Side-chain swaps in an antibody Fv against a bacterial DUF370 protein

The target, a bacterial DUF370 domain-containing protein: MKGLRLLNAGFGNIIPSAEVIAIVNPDSSPIKRLIQKAKEEKDKDKGIVDFTQGRKARSVIITDYGRVYLSSLQPETIVNRVNSSKLDLSEELMEEEDKN

The starting Fv, heavy and light variable domains: VH: EVQLVESGGGLVQPGGSLRLSCAASGFRRRNGLMTWVRQAPGKGLEWVSVILTDELMLYADSVKGRFTISRHNSKNTLFLQMNSLRAEDTAVYYCARANISGVLDVWGQGTTVTVSS VL: DIQMTQSPSSLSASVGDRVTITCRASQSISNLLNWYQQKPGKAPKLLIFAASRLATGAPSRFSGSGSGTDFTLTISSLQPEDFATYYCQQSTGNPIWTFGQGTKLEIK

In silico complex, binder last:
């Protein structure tokens, strides 16, 4: 879908990358408090989504809706996947077709 | 298209307080992070603070407990409340936008804070 | 924390020279390394992101390379407007961000 870019956050779990505002390490106290508050959230469009499958969380993906994703991928891995998505490969392919 | 303008700098005595503001235009809140970076005279750049959400703020160890970052989203304004100021807080303070990759792609012109007896 | 160390601290060069500035991270940061240019009395400007990608509006004589811990900024043919201080910055989110100490490039 044009304008919607998807991010693989580990183990085949997919999130919409356009709404991601930060990808951070979970080790600091403020981030741990964010995670705990997200676990207590009752709004179905917010709260925690755990993609670690029981492994150590290495990344916290924060969205502008209050949804928080946990991933076992390192932050730099996720950032590089976001950057690859944001290169708009599908737009480049469509532009090449239009030129023909 | 995106512009940042800092204000509120000045001369203050050690132990004093100062509040910096950063006015943003062309920003949508969900399109980037607002952050403060400072530069002491003749020195390099030092990250100071970032606001991730209205309930999640991060600070450099050198300013924890003394500085508070906040924002007013309806006016696209970032704030830095600086308390218990010390001589080593003397710097030009820049407001900047970080994209999701942590790239600081928009900077303000800076406002100067001088902490001196 | 991830420490960023730049070399050299300062450099004198002539217009037309090829200039190389290096940046070393205390641990691997993949390609999450950005370069900024700062002229006296001005705010920094983004020059290179993701180690090697040229920022919009940056001159093509600037290039970046490296991955892991060792990174290089190159100016292929120095121009008068390139005399400035250059900073590298890691953006891995661990901690959020740290800068190198800067490299001052002066006219010889």
């Amino acid at each position: 879908m044009k304008g919607l870019r998807l991010l693989n956050a580990g183990f085949g779990n997919i999130i919409p990358s356009a709404e991601v505002i930060a990808i951070v390490n979970p080790d600091s106290s403020p981030i741990k408090r964010l995670i705990q508050k997200a676990k207590e959230e009752k709004d179905k469009d917010k709260g925690i989504v755990d993609f670690t499958q029981g492994r150590k969380a290495r990344s916290v993906i924060i969205t502008d809706y209050g949804r928080v994703y946990l991933s076992s991928l390192q932050p730099e891995t996720i950032v590089n996947r976001v950057n690859s998505s944001k290169l708009d490969l599908s737009e480049e392919l469509m532009e090449e077709e239009d030129k023909n | 298209e995106v512009q940042l303008v800092e204000s509120g700098g000045g001369l203050v005595q050690p132990g004093g307080s100062l509040r910096l503001s950063c006015a943003a235009s062309g920003f949508r809140r969900r399109n980037g992070l607002m952050t403060w970076v400072r530069q002491a005279p003749g020195k390099g750049l030092e990250w100071v603070s970032v606001i991730l959400t209205d309930e999640l703020m991060l600070y450099a160890d050198s300013v924890k407990g003394r500085f508070t970052i906040s924002r007013h989203n309806s006016k696209n304004t970032l704030f830095l409340q600086m308390n218990s100021l010390r001589a080593e807080d003397t710097a030009v303070y820049y407001c900047a936008r970080a994209n999701i990759s942590g790239v600081l792609d928009v900077w303000g012109q800076g406002t100067t804070v001088t902490v001196s007896s | 924390d991830i420490q960023m160390t730049q070399s050299p601290s300062s450099l004198s060069a002539s217009v037309g020279d090829r200039v190389t500035i290096t940046c070393r991270a205390s641990q691997s940061i993949s390609n999450l390394l950005n370069w900024y240019q700062q002229k006296p009395g001005k705010a920094p400007k983004l020059l290179i992101f993701a180690a090697s990608r040229l920022a919009t509006g940056a001159p093509s004589r600037f290039s970046g390379s490296g991955s892991g811990t060792d990174f290089t900024l190159t100016i292929s043919s120095l121009q008068p407007e390139d005399f400035a201080t250059y900073y590298c910055q890691q953006s891995t989110g661990n901690p959020i961000w740290t800068f190198g100490q800067g490299t001052k490039l002066e006219i010889k």

The site combines strand, loop and helix. In the starting model, heavy Ile100 of CDR-H3 lies against target Val20 and Val82, and heavy Ser101 hydrogen-bonds to target Asn83. Light Ser30, Asn31 and Leu32 of CDR-L1 meet the target helix carrying Glu76, Val79 and Asn80, while heavy Leu56 and Leu58 of CDR-H2 rest on Leu34 and Pro30 of another helix.

All structures and all shifts in binding described here are computed, and none has been checked by experiment. Numbering runs sequentially along each chain, not by an antibody scheme. Each variant is built on the reference, the best design up to that point, and compared with it.

1. The first variant combines heavy I100P with light G93L/P95L. Heavy Ile100 touches target Val20 and Val82, light Gly93 only grazes target Asn25, and light Pro95 has no stable contact. The variant is a better predicted binder and becomes the reference. The Fv repositions, with heavy Pro100 lying along target Val20 to Ile23, still reaching Val82, and forming a main-chain hydrogen bond with Ile23. Light Leu93 covers target Ile23, Val24, Pro75 and Val79 and bonds main chain to main chain with Asn25, while light Leu95 meets Val24. Both CDR3 loops now engage the strand, which probably explains the gain, though no single swap can be credited.

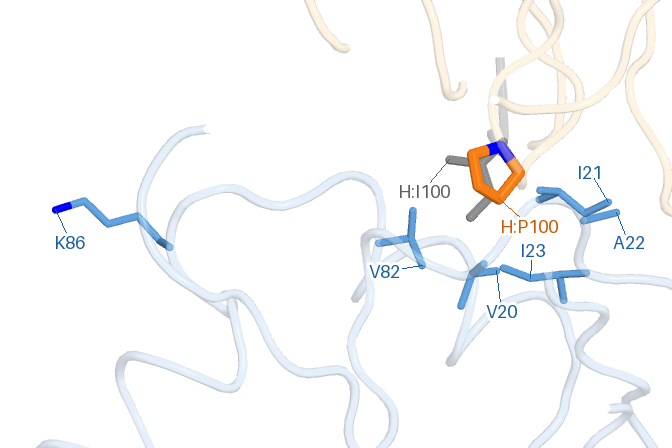
Heavy I100P beside target Val20 to Ile23 and Val82, with the old side chain gray, the new one orange and target residues blue. Only one of the repeated predictions is pictured each time, with dashes for its possible hydrogen bonds; the discussion ignores those that don't recur across predictions.

2. Next come heavy S101T and light N94D. Heavy Ser101 touches target Val79 and hydrogen-bonds to Asn83, whereas light Asn94 has no steady partner. Predicted binding improves again, and both swaps are carried forward. Heavy Thr101 keeps the bond and adds contact with target Val82 and Asn83, although heavy Pro100 lets go of Val82. Light Asp94 hydrogen-bonds to target Asn25, and heavy Leu52 reaches target Ile62. Threonine plausibly suits this mixed surface by offering both a methyl and a hydroxyl, but the aspartate may matter as much.

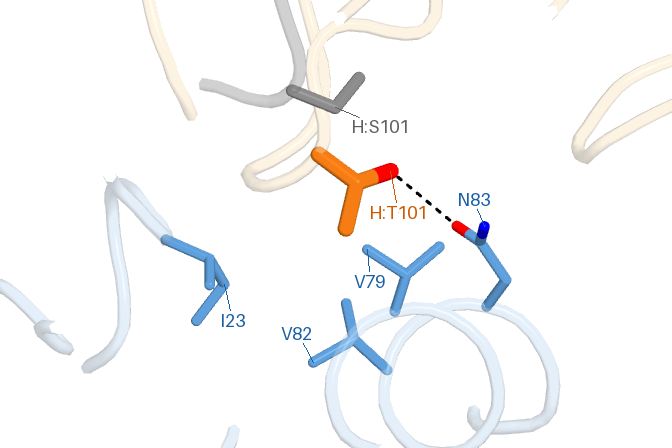
Heavy S101T with target Ile23, Val79, Val82 and Asn83.

3. Heavy R97K/P100F is paired with light F49H. Heavy Arg97 makes no lasting contact, heavy Pro100 holds the target strand, and light Phe49, a framework residue, leans on target Asn83. This is a poorer predicted binder. Heavy Phe100 touches more of the target, including Ser17 and Val82, but lacks the main-chain bond to Ile23. Light His49 scarcely reaches Asn83, heavy Thr101 loses its bond there, and heavy Lys97 remains unengaged. The wider hydrophobic contact apparently cannot make up for these losses.

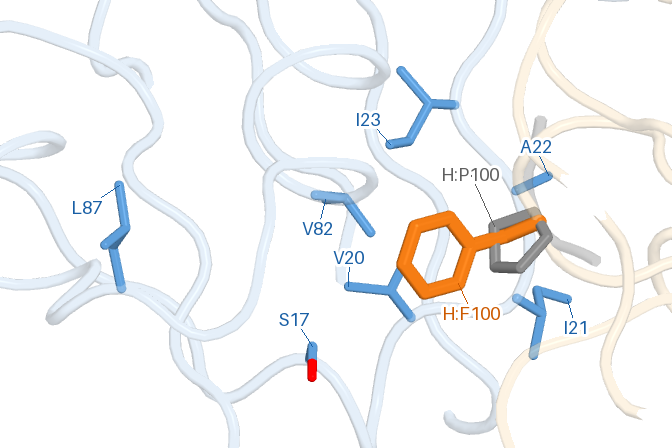
Heavy P100F with target Ser17, Val20 to Ile23 and Val82.

4. Heavy L33I/L56F changes a leucine on target Ala22 and another on target Pro30 and Leu34. The variant is a comparable predicted binder, so the reference stands. Heavy Ile33 still meets Ala22, and heavy Phe56 keeps Pro30 while trading Leu34 for Ile31. One hydrophobic arrangement seems to substitute for another. The bond from heavy Thr101 to target Asn83 also disappears, with no evident net cost.

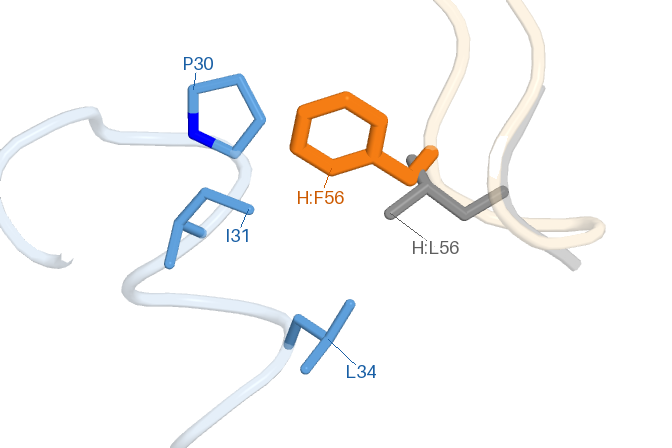
Heavy L56F with target Pro30, Ile31 and Leu34.

5. Heavy G26A/R97P alters two residues without stable target contacts. Predicted binding is essentially unchanged, and neither swap is kept. The new residues also stay clear of the target, though the Fv moves and heavy Leu56 picks up target Ile31. That even proline is tolerated at heavy 97 suggests the lysine was not the main problem in variant 3.

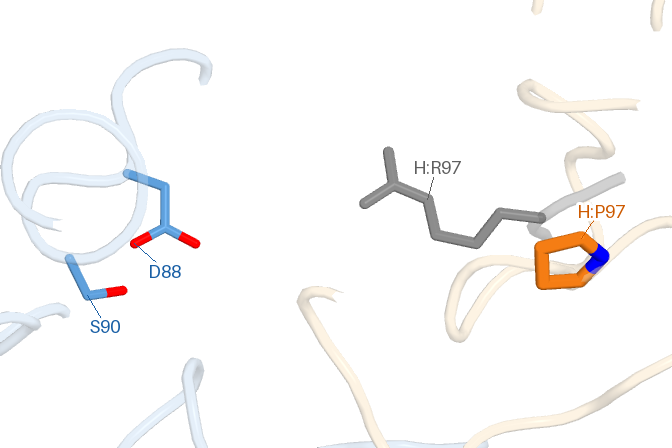
Heavy R97P with target Asp88 and Ser90.

6. Heavy R28N comes with light D94R. Heavy Arg28 brushes target Glu92 and Glu96, and light Asp94 hydrogen-bonds to target Asn25. The result is a poorer predicted binder. Neither new residue holds a contact, and heavy Leu52 and Thr101 lose their links to target Ile62 and Asn83, respectively. Replacing a short hydrogen-bond acceptor with a long cation at light 94 is a plausible cause, but that swap is not tested alone.

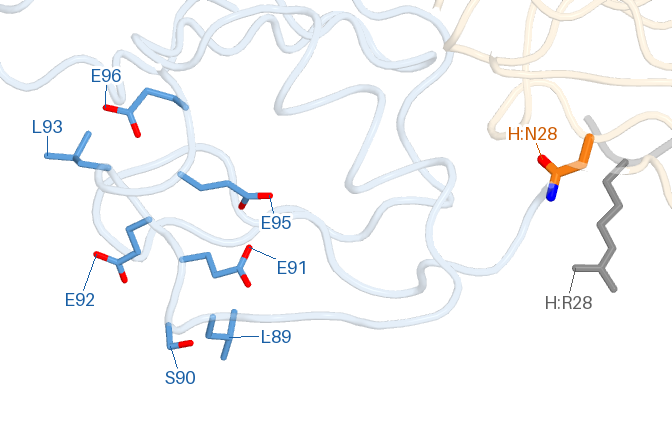
Heavy R28N with target Leu89 to Leu93, Glu95 and Glu96.

7. This variant joins heavy R28L to light L32G/L93I. Heavy Arg28 has only its fleeting glutamate contacts, while both light leucines touch target Val79, with Leu93 also spanning the strand and Pro75. It is a much poorer predicted binder. Heavy Leu28 and light Gly32 make no steady contact, and light Ile93 misses Val79. The main-chain bonds from light 93 to target Asn25 and from heavy Pro100 to target Ile23 both go. Withdrawing both leucines from Val79 while loosening the strand probably accounts for the large drop.

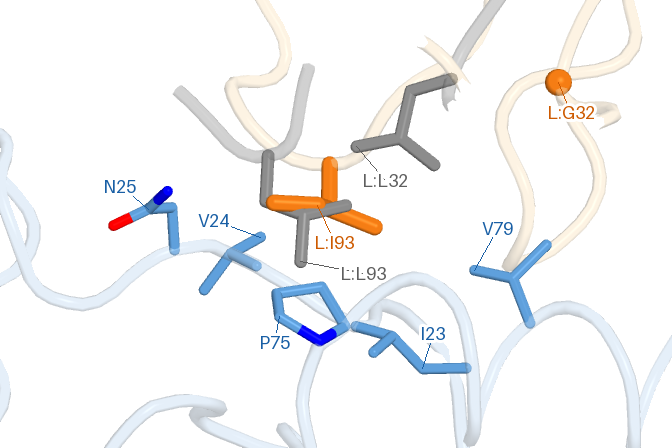
Light L32G/L93I with target Ile23, Val24, Asn25, Pro75 and Val79.

8. Light L93F is made alone, replacing the leucine that bridges target Ile23 to Asn25 on one side and Pro75 and Val79 on the other. The variant is neither a better nor a poorer predicted binder, and leucine stays. Light Phe93 preserves all those contacts and the main-chain bond, and adds target Glu76. There seems to be room for a ring, though its extra reach may be offset by heavy-chain contacts lost at target Ala22, Ile62 and Asn83.

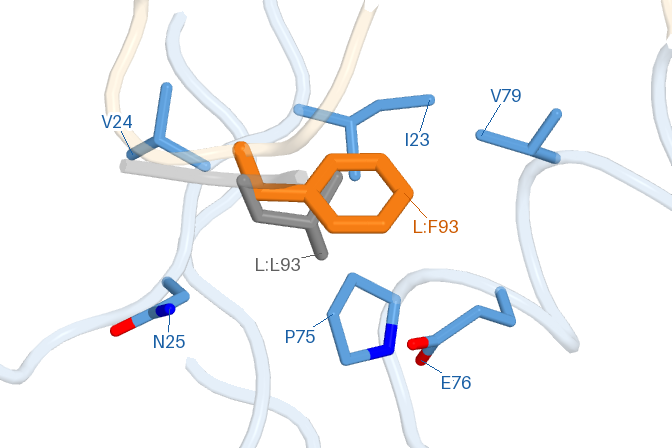
Light L93F with target Ile23, Val24, Asn25, Pro75, Glu76 and Val79.

9. In heavy G26S/F27N/L52I, the first two residues have no stable target contact, and Leu52 touches target Ala22 and Ile62. The prediction is about level with the reference, which is retained. Heavy Ser26 and Asn27 remain unengaged, and heavy Ile52 keeps only Ile62. As the Fv shifts, heavy Asn31 gains a hydrogen bond to the main chain of target Ser17 and a contact with Ala18, so gains and losses may cancel.

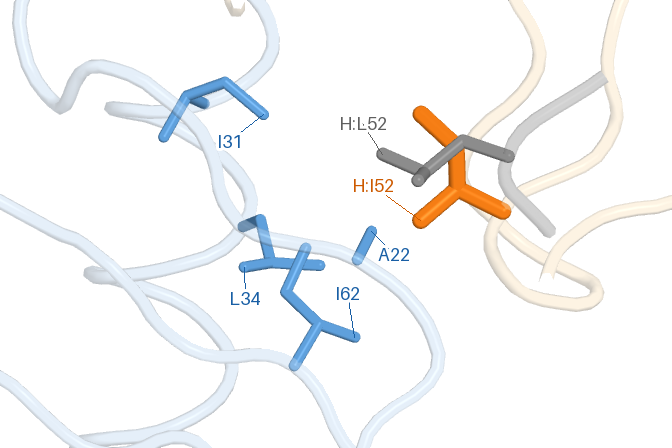
Heavy L52I with target Ala22, Ile31, Leu34 and Ile62.

10. Heavy R28T accompanies light L93F, replacing the arginine near target Glu92 and Glu96 and the leucine between strand and helix. The pair gives an equivalent predicted binder and is not adopted. Light Phe93 behaves as in variant 8, and heavy Thr28 has no steady contact. The arginine therefore seems to contribute little, which points toward the light-chain swaps as the trouble in variants 6 and 7.

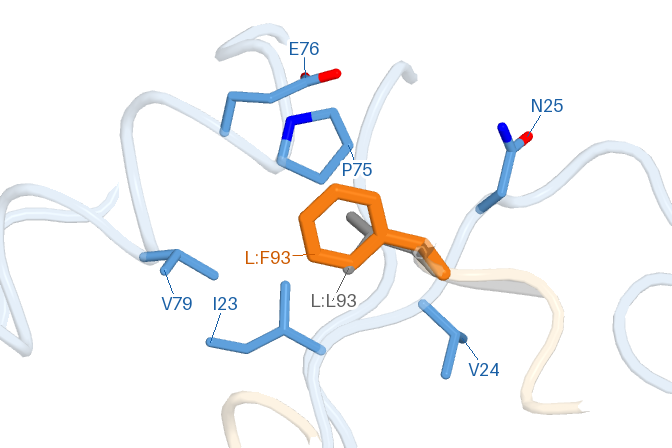
Light L93F with target Ile23 to Asn25, Pro75, Glu76 and Val79.

11. Light L95Y replaces a leucine that touches only target Val24. This single swap makes a poorer predicted binder. Light Tyr95 extends to target Ala22 and Ile23 and hydrogen-bonds to the Ile23 main chain, while heavy Pro100 loses both its Ala22 contact and its own bond to Ile23. The tyrosine appears to compete with CDR-H3 for the same stretch of strand, so its new bond comes at a neighbor's expense.

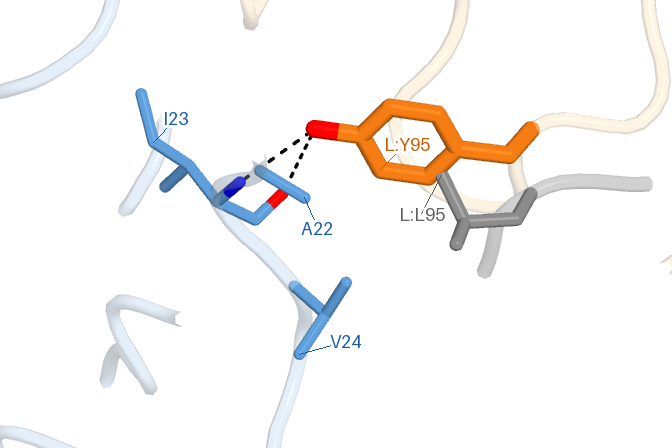
Light L95Y with target Ala22, Ile23 and Val24.

12. Heavy R28Y, on its own, removes the arginine that skims target Glu92 and Glu96. The variant is a better predicted binder and takes over as the reference. Heavy Tyr28 has no stable target contact, but the Fv resettles and neighboring heavy Arg29 gains target Ile21. Simply losing arginine is an unlikely explanation, since threonine brought no gain in variant 10. An indirect effect on CDR-H1 is possible, but the contacts do not settle the matter.

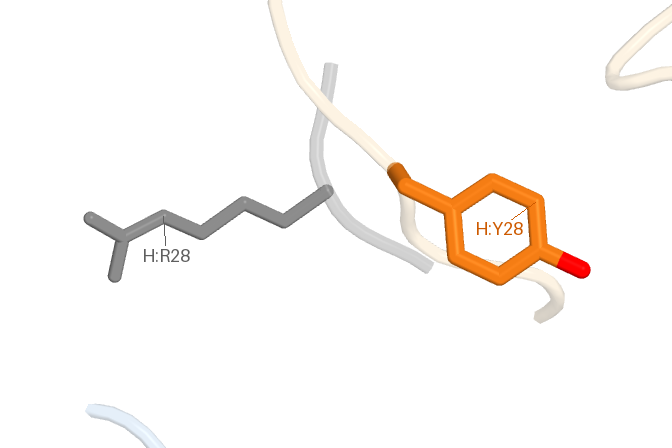
Heavy R28Y, with the old binder laid onto the new pose and no target residue near enough to draw.

13. Light L32E/L93V changes the two leucines that share target Val79. Predicted binding falls sharply. Light Glu32 still touches Val79, but puts a carboxylate against a hydrophobic side chain on a helix that already carries Glu76. Light Val93 keeps the strand contacts and the main-chain bond to target Asn25, yet falls short of Val79. Heavy Arg29 and Leu52 also leave target Ile21. Because the Asn25 bond survives here, poor hydrophobic cover of Val79 is the likelier link with variant 7.

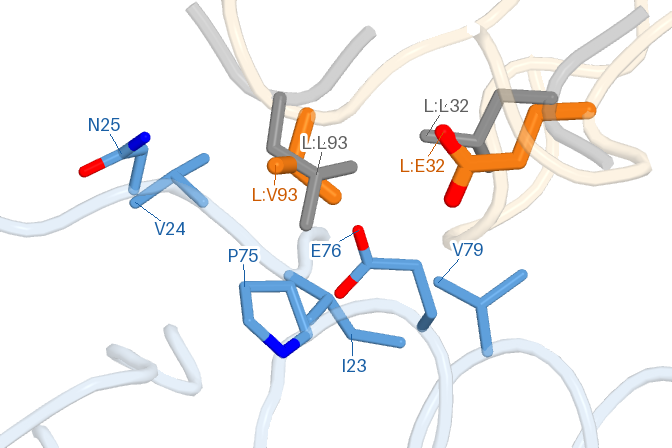
Light L32E/L93V with target Ile23 to Asn25, Pro75, Glu76 and Val79.

14. Light S91A takes the hydroxyl from a CDR-L3 residue with no steady target contact. The variant is a similar predicted binder, and serine is retained. Light Ala91 does not engage the target either, and the hydroxyl appears dispensable.

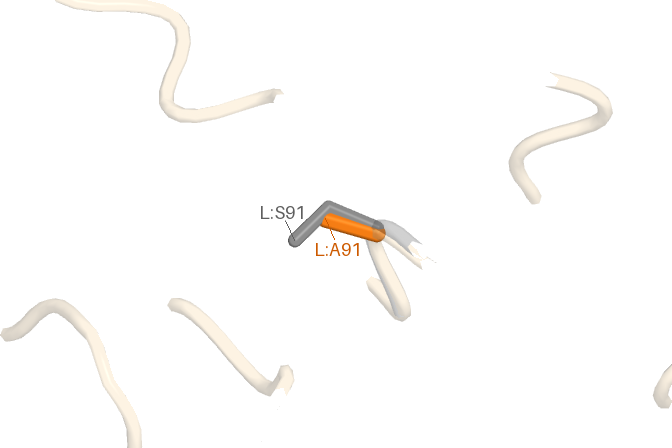
Light S91A, with no target residue close enough to draw.

15. Heavy M57T/G102S changes one residue in CDR-H2 and one in CDR-H3, neither in stable contact with the target. No real difference in binding is predicted, so the reference holds. The new side chains find no partners. Heavy Pro100 slips off target Ala22 and light Leu93 no longer packs against target Asn25, but their main-chain bonds persist, which may be why little changes.

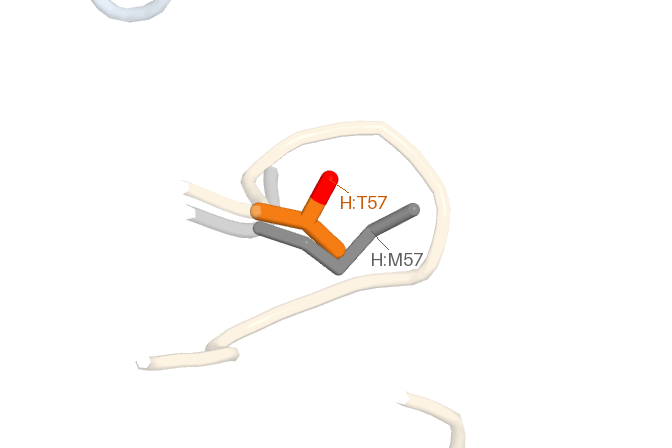
Heavy M57T, with no target residue in drawing range.

16. Heavy L33M and light L93M replace the leucine on target Ala22 and the one bridging the strand and Val79. Together they make a poorer predicted binder and are dropped. Heavy Met33 keeps Ala22, and light Met93 keeps Val79 and the main-chain bond, though it no longer packs against target Asn25. Heavy Arg29 loses target Ile21, and heavy Leu52 loses Ile21 and Ile62. Flexible methionines may seat the loops less firmly, but their separate effects are unknown.

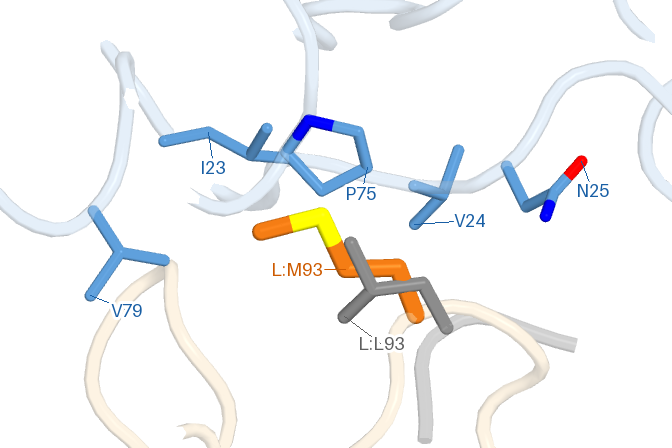
Light L93M with target Ile23, Val24, Asn25, Pro75 and Val79.

The best design overall is variant 12, carrying heavy R28Y/I100P/S101T and light G93L/N94D/P95L. It is a far better predicted binder than the starting Fv, although its modelled interface is only moderately confident.

Its sequence: VH: EVQLVESGGGLVQPGGSLRLSCAASGFYRRNGLMTWVRQAPGKGLEWVSVILTDELMLYADSVKGRFTISRHNSKNTLFLQMNSLRAEDTAVYYCARANPTGVLDVWGQGTTVTVSS VL: DIQMTQSPSSLSASVGDRVTITCRASQSISNLLNWYQQKPGKAPKLLIFAASRLATGAPSRFSGSGSGTDFTLTISSLQPEDFATYYCQQSTLDLIWTFGQGTKLEIK

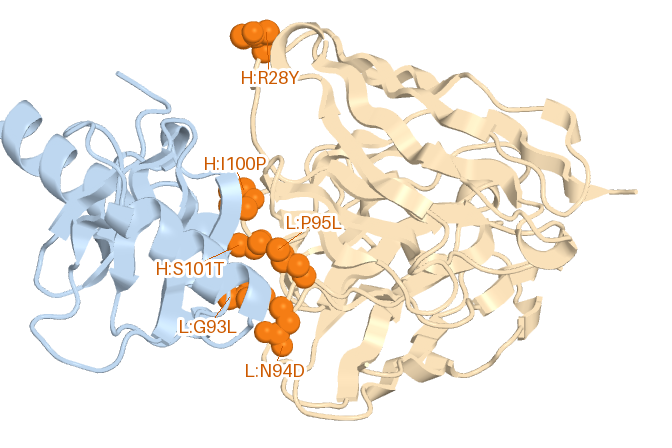
The whole final complex, with the target pale blue, the binder pale orange and side chains that differ from the start as orange spheres.

The predictions favor a binder that holds the target's Val20 to Asn25 stretch by its main chain while covering the adjacent helix with hydrophobic side chains. Proline at heavy 100 provides the bond to target Ile23, which is lost only in poorer predicted binders. Light 93 bonds to target Asn25 and does best with a hydrophobe long enough to reach Val79, leucine or equally phenylalanine. Leucine at light 32 and threonine at heavy 101 complete the cover of Val79, the threonine also reaching Val82, while its bond to Asn83 seems optional. Aspartate at light 94 and leucine at light 95 suit target Asn25 and Val24.

Around this core, the models favor hydrophobes at heavy 33, 52, 56 and 58, facing target Ala22, Ile62, Leu34 and Pro30, and tyrosine at heavy 28 for reasons that remain unclear. The final model also has salt bridges from heavy Arg29 to target Asp64 and from heavy Glu55 to target Lys37, neither probed by a swap. The clearest single thing to avoid is tyrosine at light 95. On the evidence of combined swaps, the predictions also disfavor glycine or glutamate at light 32, beta-branched residues at light 93, arginine at light 94, phenylalanine at heavy 100, and methionines at heavy 33 and light 93 together.